The target was an HxlR-family transcriptional regulator from Geodermatophilaceae.

Target sequence: MRVADLPGRPCSLAAALQLVGERWALLAVREVALGNHRFSDIARGTGAPRDRLSARLTALVAAGVLERRPYATAPPRSGYHLTAAGRDLVPVLQALLLWGERWAADRPAVRLHHETAGHGDHPVDGTWTCRTCGEPLAGARPTLTPAGRTLLGLPPEEDPR

Starting minibinder, the first template: GGSAMLQITAKITPEERANLRRFLEEEGNRGELEWEFNENIFVYGEIEVDGDVIDVTFEVLSHDEDREITEEEVEAVEEEAYRILRDILSQ

Every structure and outcome here was predicted, and none came from an experiment.

## Design 1: W35I+E36W

In the binder's second strand, Trp35 rested on target Pro75 and Glu36 formed a salt bridge with target Arg68. By the score, W35I+E36W was about level with the template, which was kept. Ile35 still met Pro75 and Trp36 lay against Arg68, suggesting that a smaller hydrophobic group sufficed at the proline and that packing could offset the lost salt bridge.

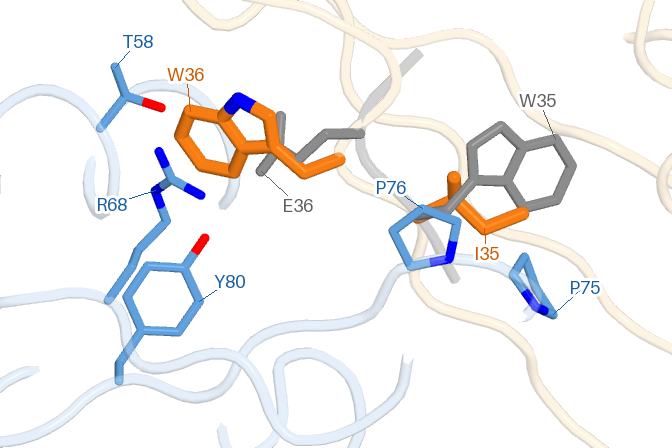
W35I+E36W near target Thr58, Arg68, Pro75, Pro76 and Tyr80, with old side chains gray, new ones orange and target residues blue. In every panel, a dashed line is a polar contact in that particular model; only those that persist from model to model count as bonds in the text.

## Design 2: E34K+E65R

Binder Glu34 hydrogen-bonded to the backbone of target Phe39 and Ser40, while Glu65, in a binder loop, paired with target Arg52 and Arg56 and touched Ala55. The model rated E34K+E65R far less likely to bind. It could not place the binder reliably, probably because the new positive charges faced an arginine-rich surface and lysine cannot accept hydrogen bonds from backbone amides.

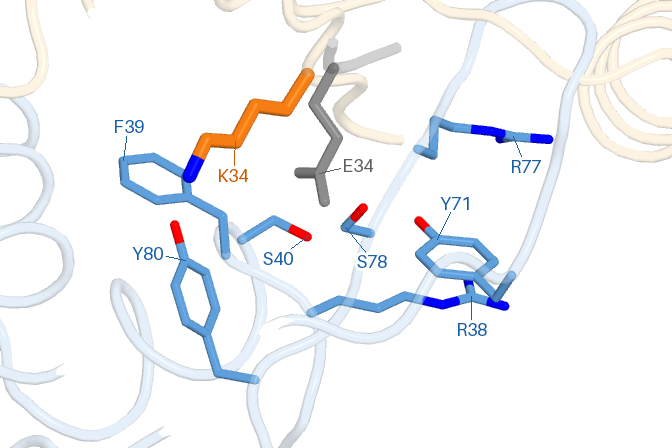
E34K overlaid on the template's pose, with target Arg38, Phe39, Ser40 and Arg77.

## Design 3: E34R+E59R

These substitutions replaced the binder's backbone-binding Glu34 and its fourth-strand Glu59, a salt-bridge partner of target Arg50. The design was far inferior by the score. No dependable complex emerged. Charge repulsion was again a plausible cause, though neither substitution was tested alone.

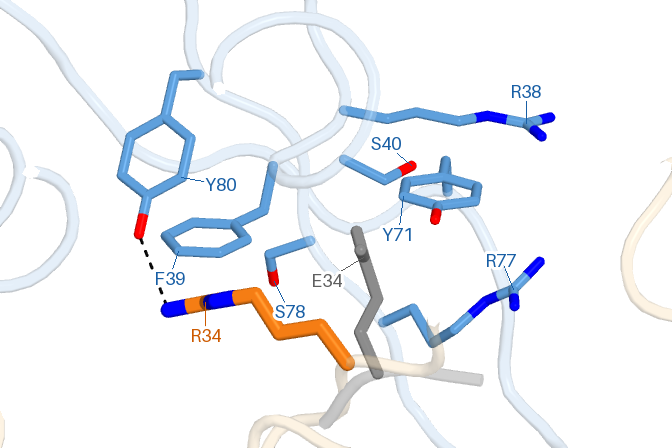
E34R among target Arg38, Phe39, Ser40, Tyr71 and Arg77.

## Design 4: E59G+S62V

In the binder's fourth strand, Glu59 paired with target Arg50, and Ser62 only grazed target Asp51, Ser54 and Ala55. With E59G+S62V, binding became much less likely by the model. The binder's placement was uncertain. Glycine removed the acid facing Arg50 and may also have loosened the strand.

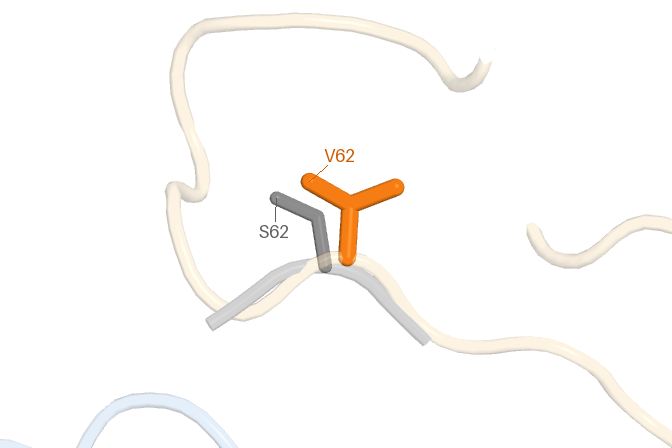
S62V, with no target residue near enough to draw.

## Design 5: F42V+H63N

Phe42, in the binder's third strand, lay against target Phe39, and His63, in a binder loop, hydrogen-bonded to target Ser54 and Thr58. The score put F42V+H63N far below the template. No trustworthy binding mode was found. Valine may have been too short to cover Phe39, but this pair alone could not assign the loss.

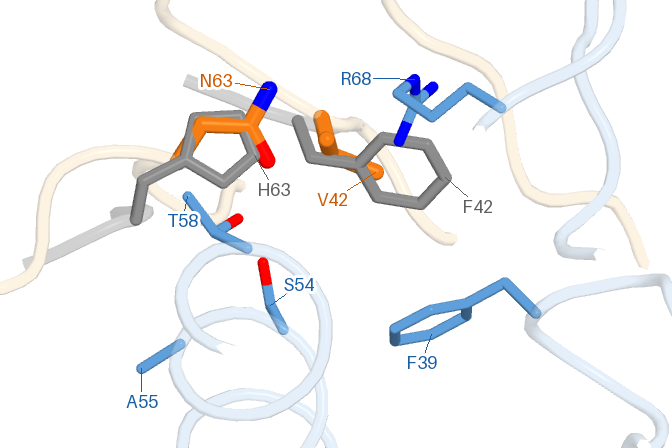
F42V+H63N superimposed on the template's pose, with target Phe39, Ser54 and Thr58.

## Design 6: H63N+I84V

The substitution of binder His63, the partner of target Ser54 and Thr58, was now combined with one at Ile84, which touched target Pro75 from the binder's second helix. H63N+I84V was far superior by the score and became the template.

Asn63 kept the hydrogen bonds, Val84 still met Pro75, and binder Glu34 gained packing against target Phe39. The smaller side chains may have let the binder settle better, although the credit could not be divided. The result also pointed to F42V as the likelier liability in design 5.

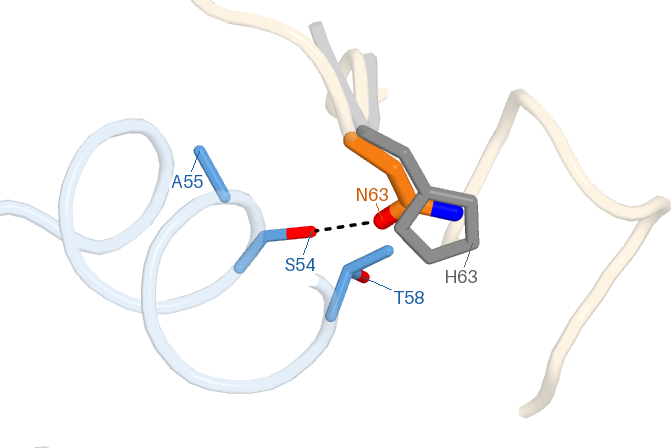
H63N beside target Ser54, Ala55 and Thr58.

## Design 7: F42Y+Y44I

Binder Phe42 and Tyr44 both contacted target Phe39 from the third strand, and Tyr44 also reached target Ser40 and Arg50. F42Y+Y44I was far less likely to bind, by the model. Tyr42 stayed on Phe39, but Ile44 touched only Arg50. Binder Glu34 lost its Phe39 packing and its bond to the Ser40 backbone, and binder Leu33 left target Pro75. The ring at position 44 may have supported this whole patch.

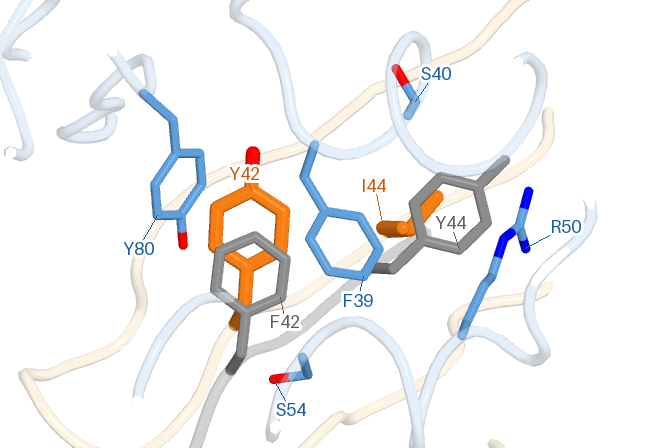
F42Y+Y44I with target Phe39, Ser40, Arg50, Ser54 and Tyr80.

## Design 8: E25D+F42K

Glu25, in the binder's first helix, had no lasting target contact, whereas binder Phe42 sat against target Phe39. E25D+F42K proved inferior by the score. Asp25 likewise had no steady partner. Lys42 still packed against Phe39 and added a hydrogen bond to target Tyr80, while binder Glu34 lost one to target Ser40. Lysine's long carbon chain probably replaced the ring only in part.

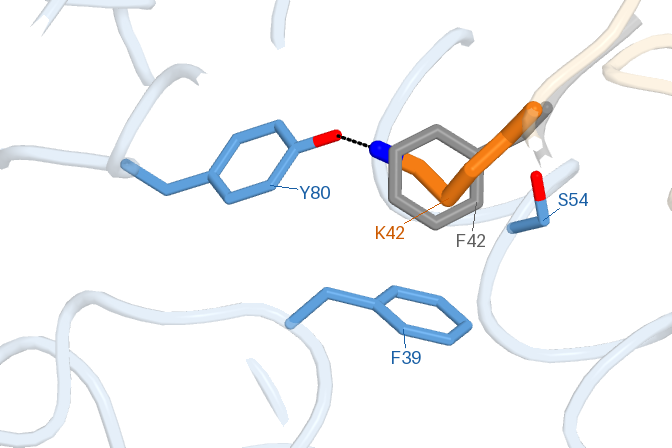
F42K next to target Phe39, Ser54 and Tyr80.

## Design 9: E32F+L33Y

Along the binder's second strand, Glu32 formed a salt bridge with target Arg44 and Leu33 touched target Pro75. The model judged E32F+L33Y much less likely to bind. It gave no convincing arrangement of the two chains, perhaps because a charge pair was removed or because the rings crowded the site.

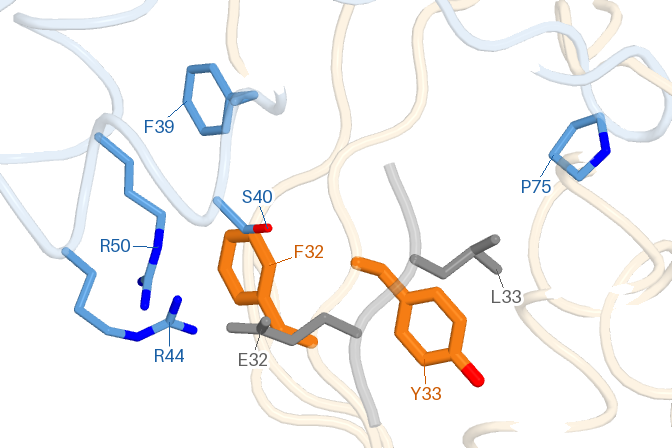
E32F+L33Y laid over the template's pose, with target Phe39, Ser40, Arg44, Arg50 and Pro75.

## Design 10: F23V+L61A

Phe23, in the binder's first helix, leaned on target Arg77, and Leu61, in its fourth strand, nestled among target Phe39, Arg50, Asp51 and Ser54. By the score, F23V+L61A was greatly inferior. The complex could not be predicted with confidence. Both substitutions removed hydrophobic bulk, which may have left gaps in the interface or the binder's core.

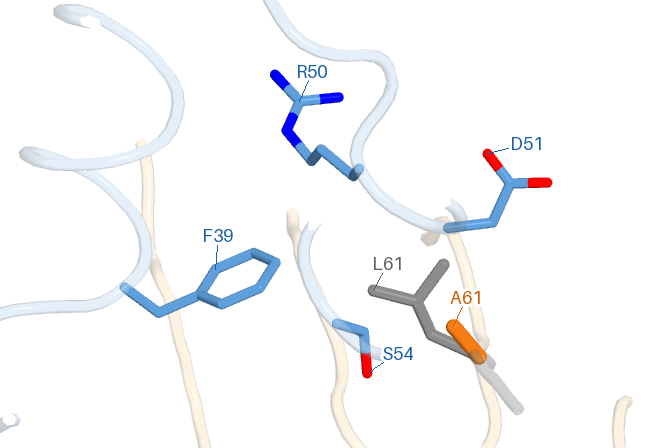
L61A overlaid on the template's pose, with target Phe39, Arg50, Asp51 and Ser54.

## Design 11: A10L+D64V

Ala10, in the binder's first strand, made no consistent target contact, and Asp64, in a binder loop, merely brushed target Ala55. A10L+D64V was more likely to bind, by the model, and was carried forward as the template.

Neither new side chain added a contact. Elsewhere, binder Glu27 gained salt bridges to target Arg38 and Arg77, while binder Arg30 came close to the like-charged target Arg44. Binder Leu33 and Glu36 lost their packing against target Pro75 and Arg68, respectively. Contacts at the substituted positions did not explain the gain, which may have come through the binder's fold.

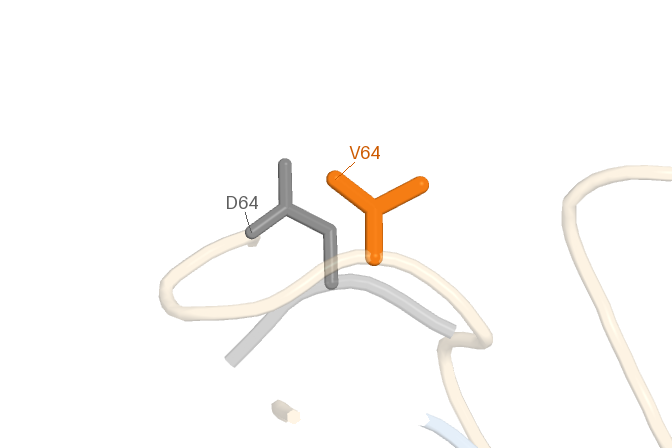
D64V, with no target residue within drawing range.

## Design 12: Y44E+E59F

Binder Tyr44 lay against target Phe39 and Arg50, and binder Glu59 paired with that arginine. Exchanging the aromatic and acidic roles through Y44E+E59F gave an inferior design by the score. Glu44 kept the packing, took over the salt bridge and hydrogen-bonded to target Ser40, while Phe59 rested on Arg50. These reasonable contacts left the loss unexplained.

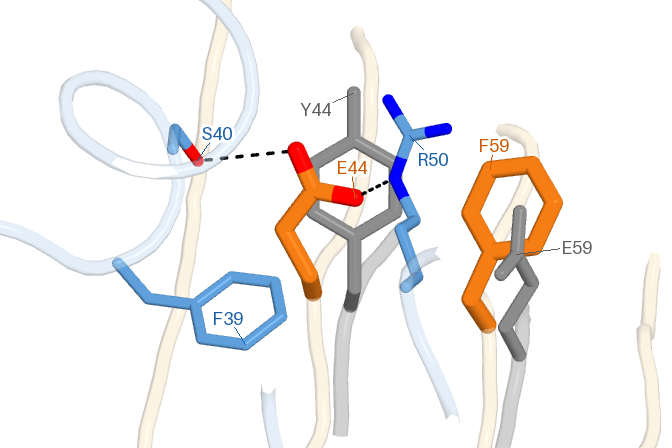
Y44E+E59F around target Phe39, Ser40 and Arg50.

## Design 13: Y44I+E59I

The same binder residues flanking target Arg50, Tyr44 and Glu59, both became isoleucine. By the model, binding was far less likely. Both isoleucines touched Arg50, and Ile44 also met target Phe39. Binder Glu32 picked up a salt bridge to Arg50, but binder Glu27 lost those to target Arg38 and Arg77. Aliphatic packing appeared to be a poor replacement for a ring and an acid.

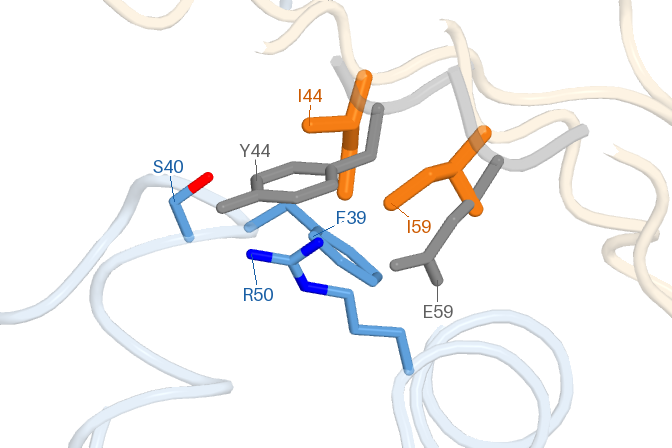
Y44I+E59I with target Phe39, Ser40 and Arg50.

## Design 14: Y44E+N63L

In the template, binder Tyr44 covered target Phe39 and Arg50, and binder Asn63 hydrogen-bonded to target Ser54 and Thr58. Y44E+N63L came out far inferior by the score. Glu44 formed a salt bridge with Arg50, while Leu63 touched Ser54 and bonded to Thr58 only through backbone. Binder Arg30 and Glu32 also approached like charges, target Arg38 and Asp41. Design 12 shared Y44E and lost less, so removing the polar side chain at position 63 probably contributed.

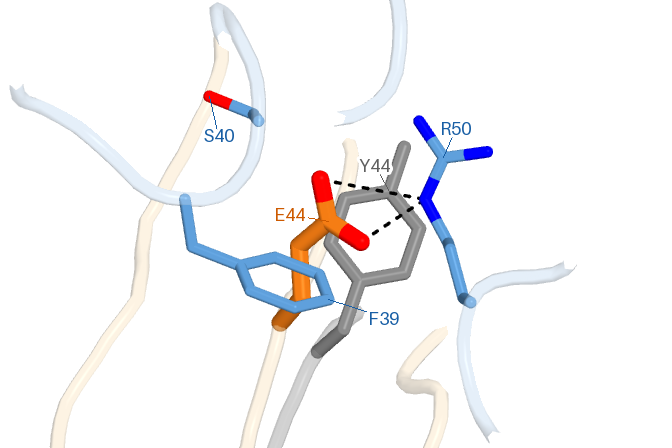
Y44E beside target Phe39, Ser40 and Arg50.

## Design 15: R30M+E59P

Arg30, in a binder loop, touched target Arg44 despite their shared charge, and binder Glu59 paired with target Arg50. R30M+E59P left the design far less likely to bind, by the model. No reliable pose was obtained. Proline removed the acid and lacks the amide hydrogen used in strand pairing, which probably outweighed any repulsion that methionine relieved.

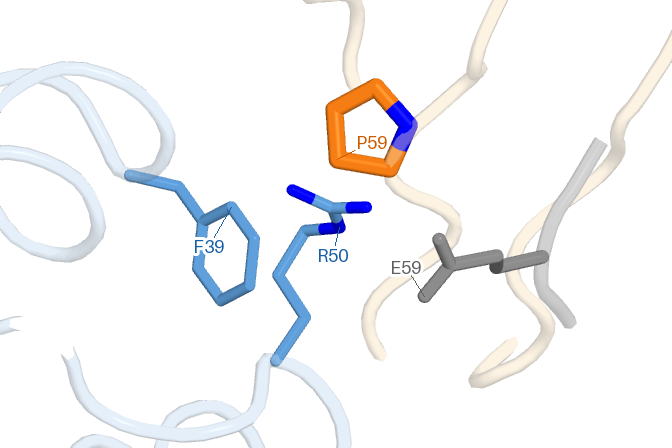
E59P superimposed on the template's pose, with target Phe39 and Arg50.

## The final template

The best overall was design 11, which carried A10L+H63N+D64V+I84V. It was far superior to the start by the score, and its interface was predicted with confidence.

Final sequence: GGSAMLQITLKITPEERANLRRFLEEEGNRGELEWEFNENIFVYGEIEVDGDVIDVTFEVLSNVEDREITEEEVEAVEEEAYRVLRDILSQ

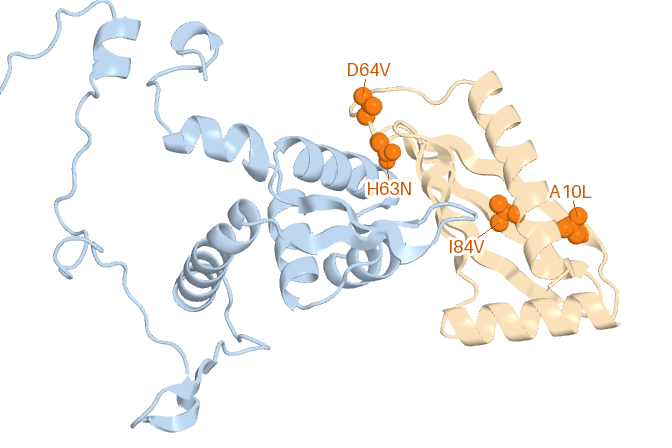
The whole final complex, with the target pale blue, the binder pale orange and the side chains of A10L+H63N+D64V+I84V as orange spheres.

## What the predictions favored

The predictions favored acids facing the target's arginines: binder Glu27 at Arg38 and Arg77, Glu32 at Arg44, Glu59 at Arg50 and Glu65 at Arg56. Around target Phe39, they favored binder Glu34 to accept backbone hydrogen bonds, with the aromatic Phe42 and Tyr44 and the bulky Leu61 for packing. Target Ser54 and Thr58 suited a polar side chain at binder position 63, asparagine in the best design. Target Pro75 took hydrophobic partners at binder positions 35 and 84, with some latitude in size.

Designs fared worse when they reversed the interface acids, removed Glu59, replaced the rings beside target Phe39, trimmed Leu61, or put glycine or proline in the fourth strand. Because the substitutions came in pairs, these preferences at individual positions remained inferences.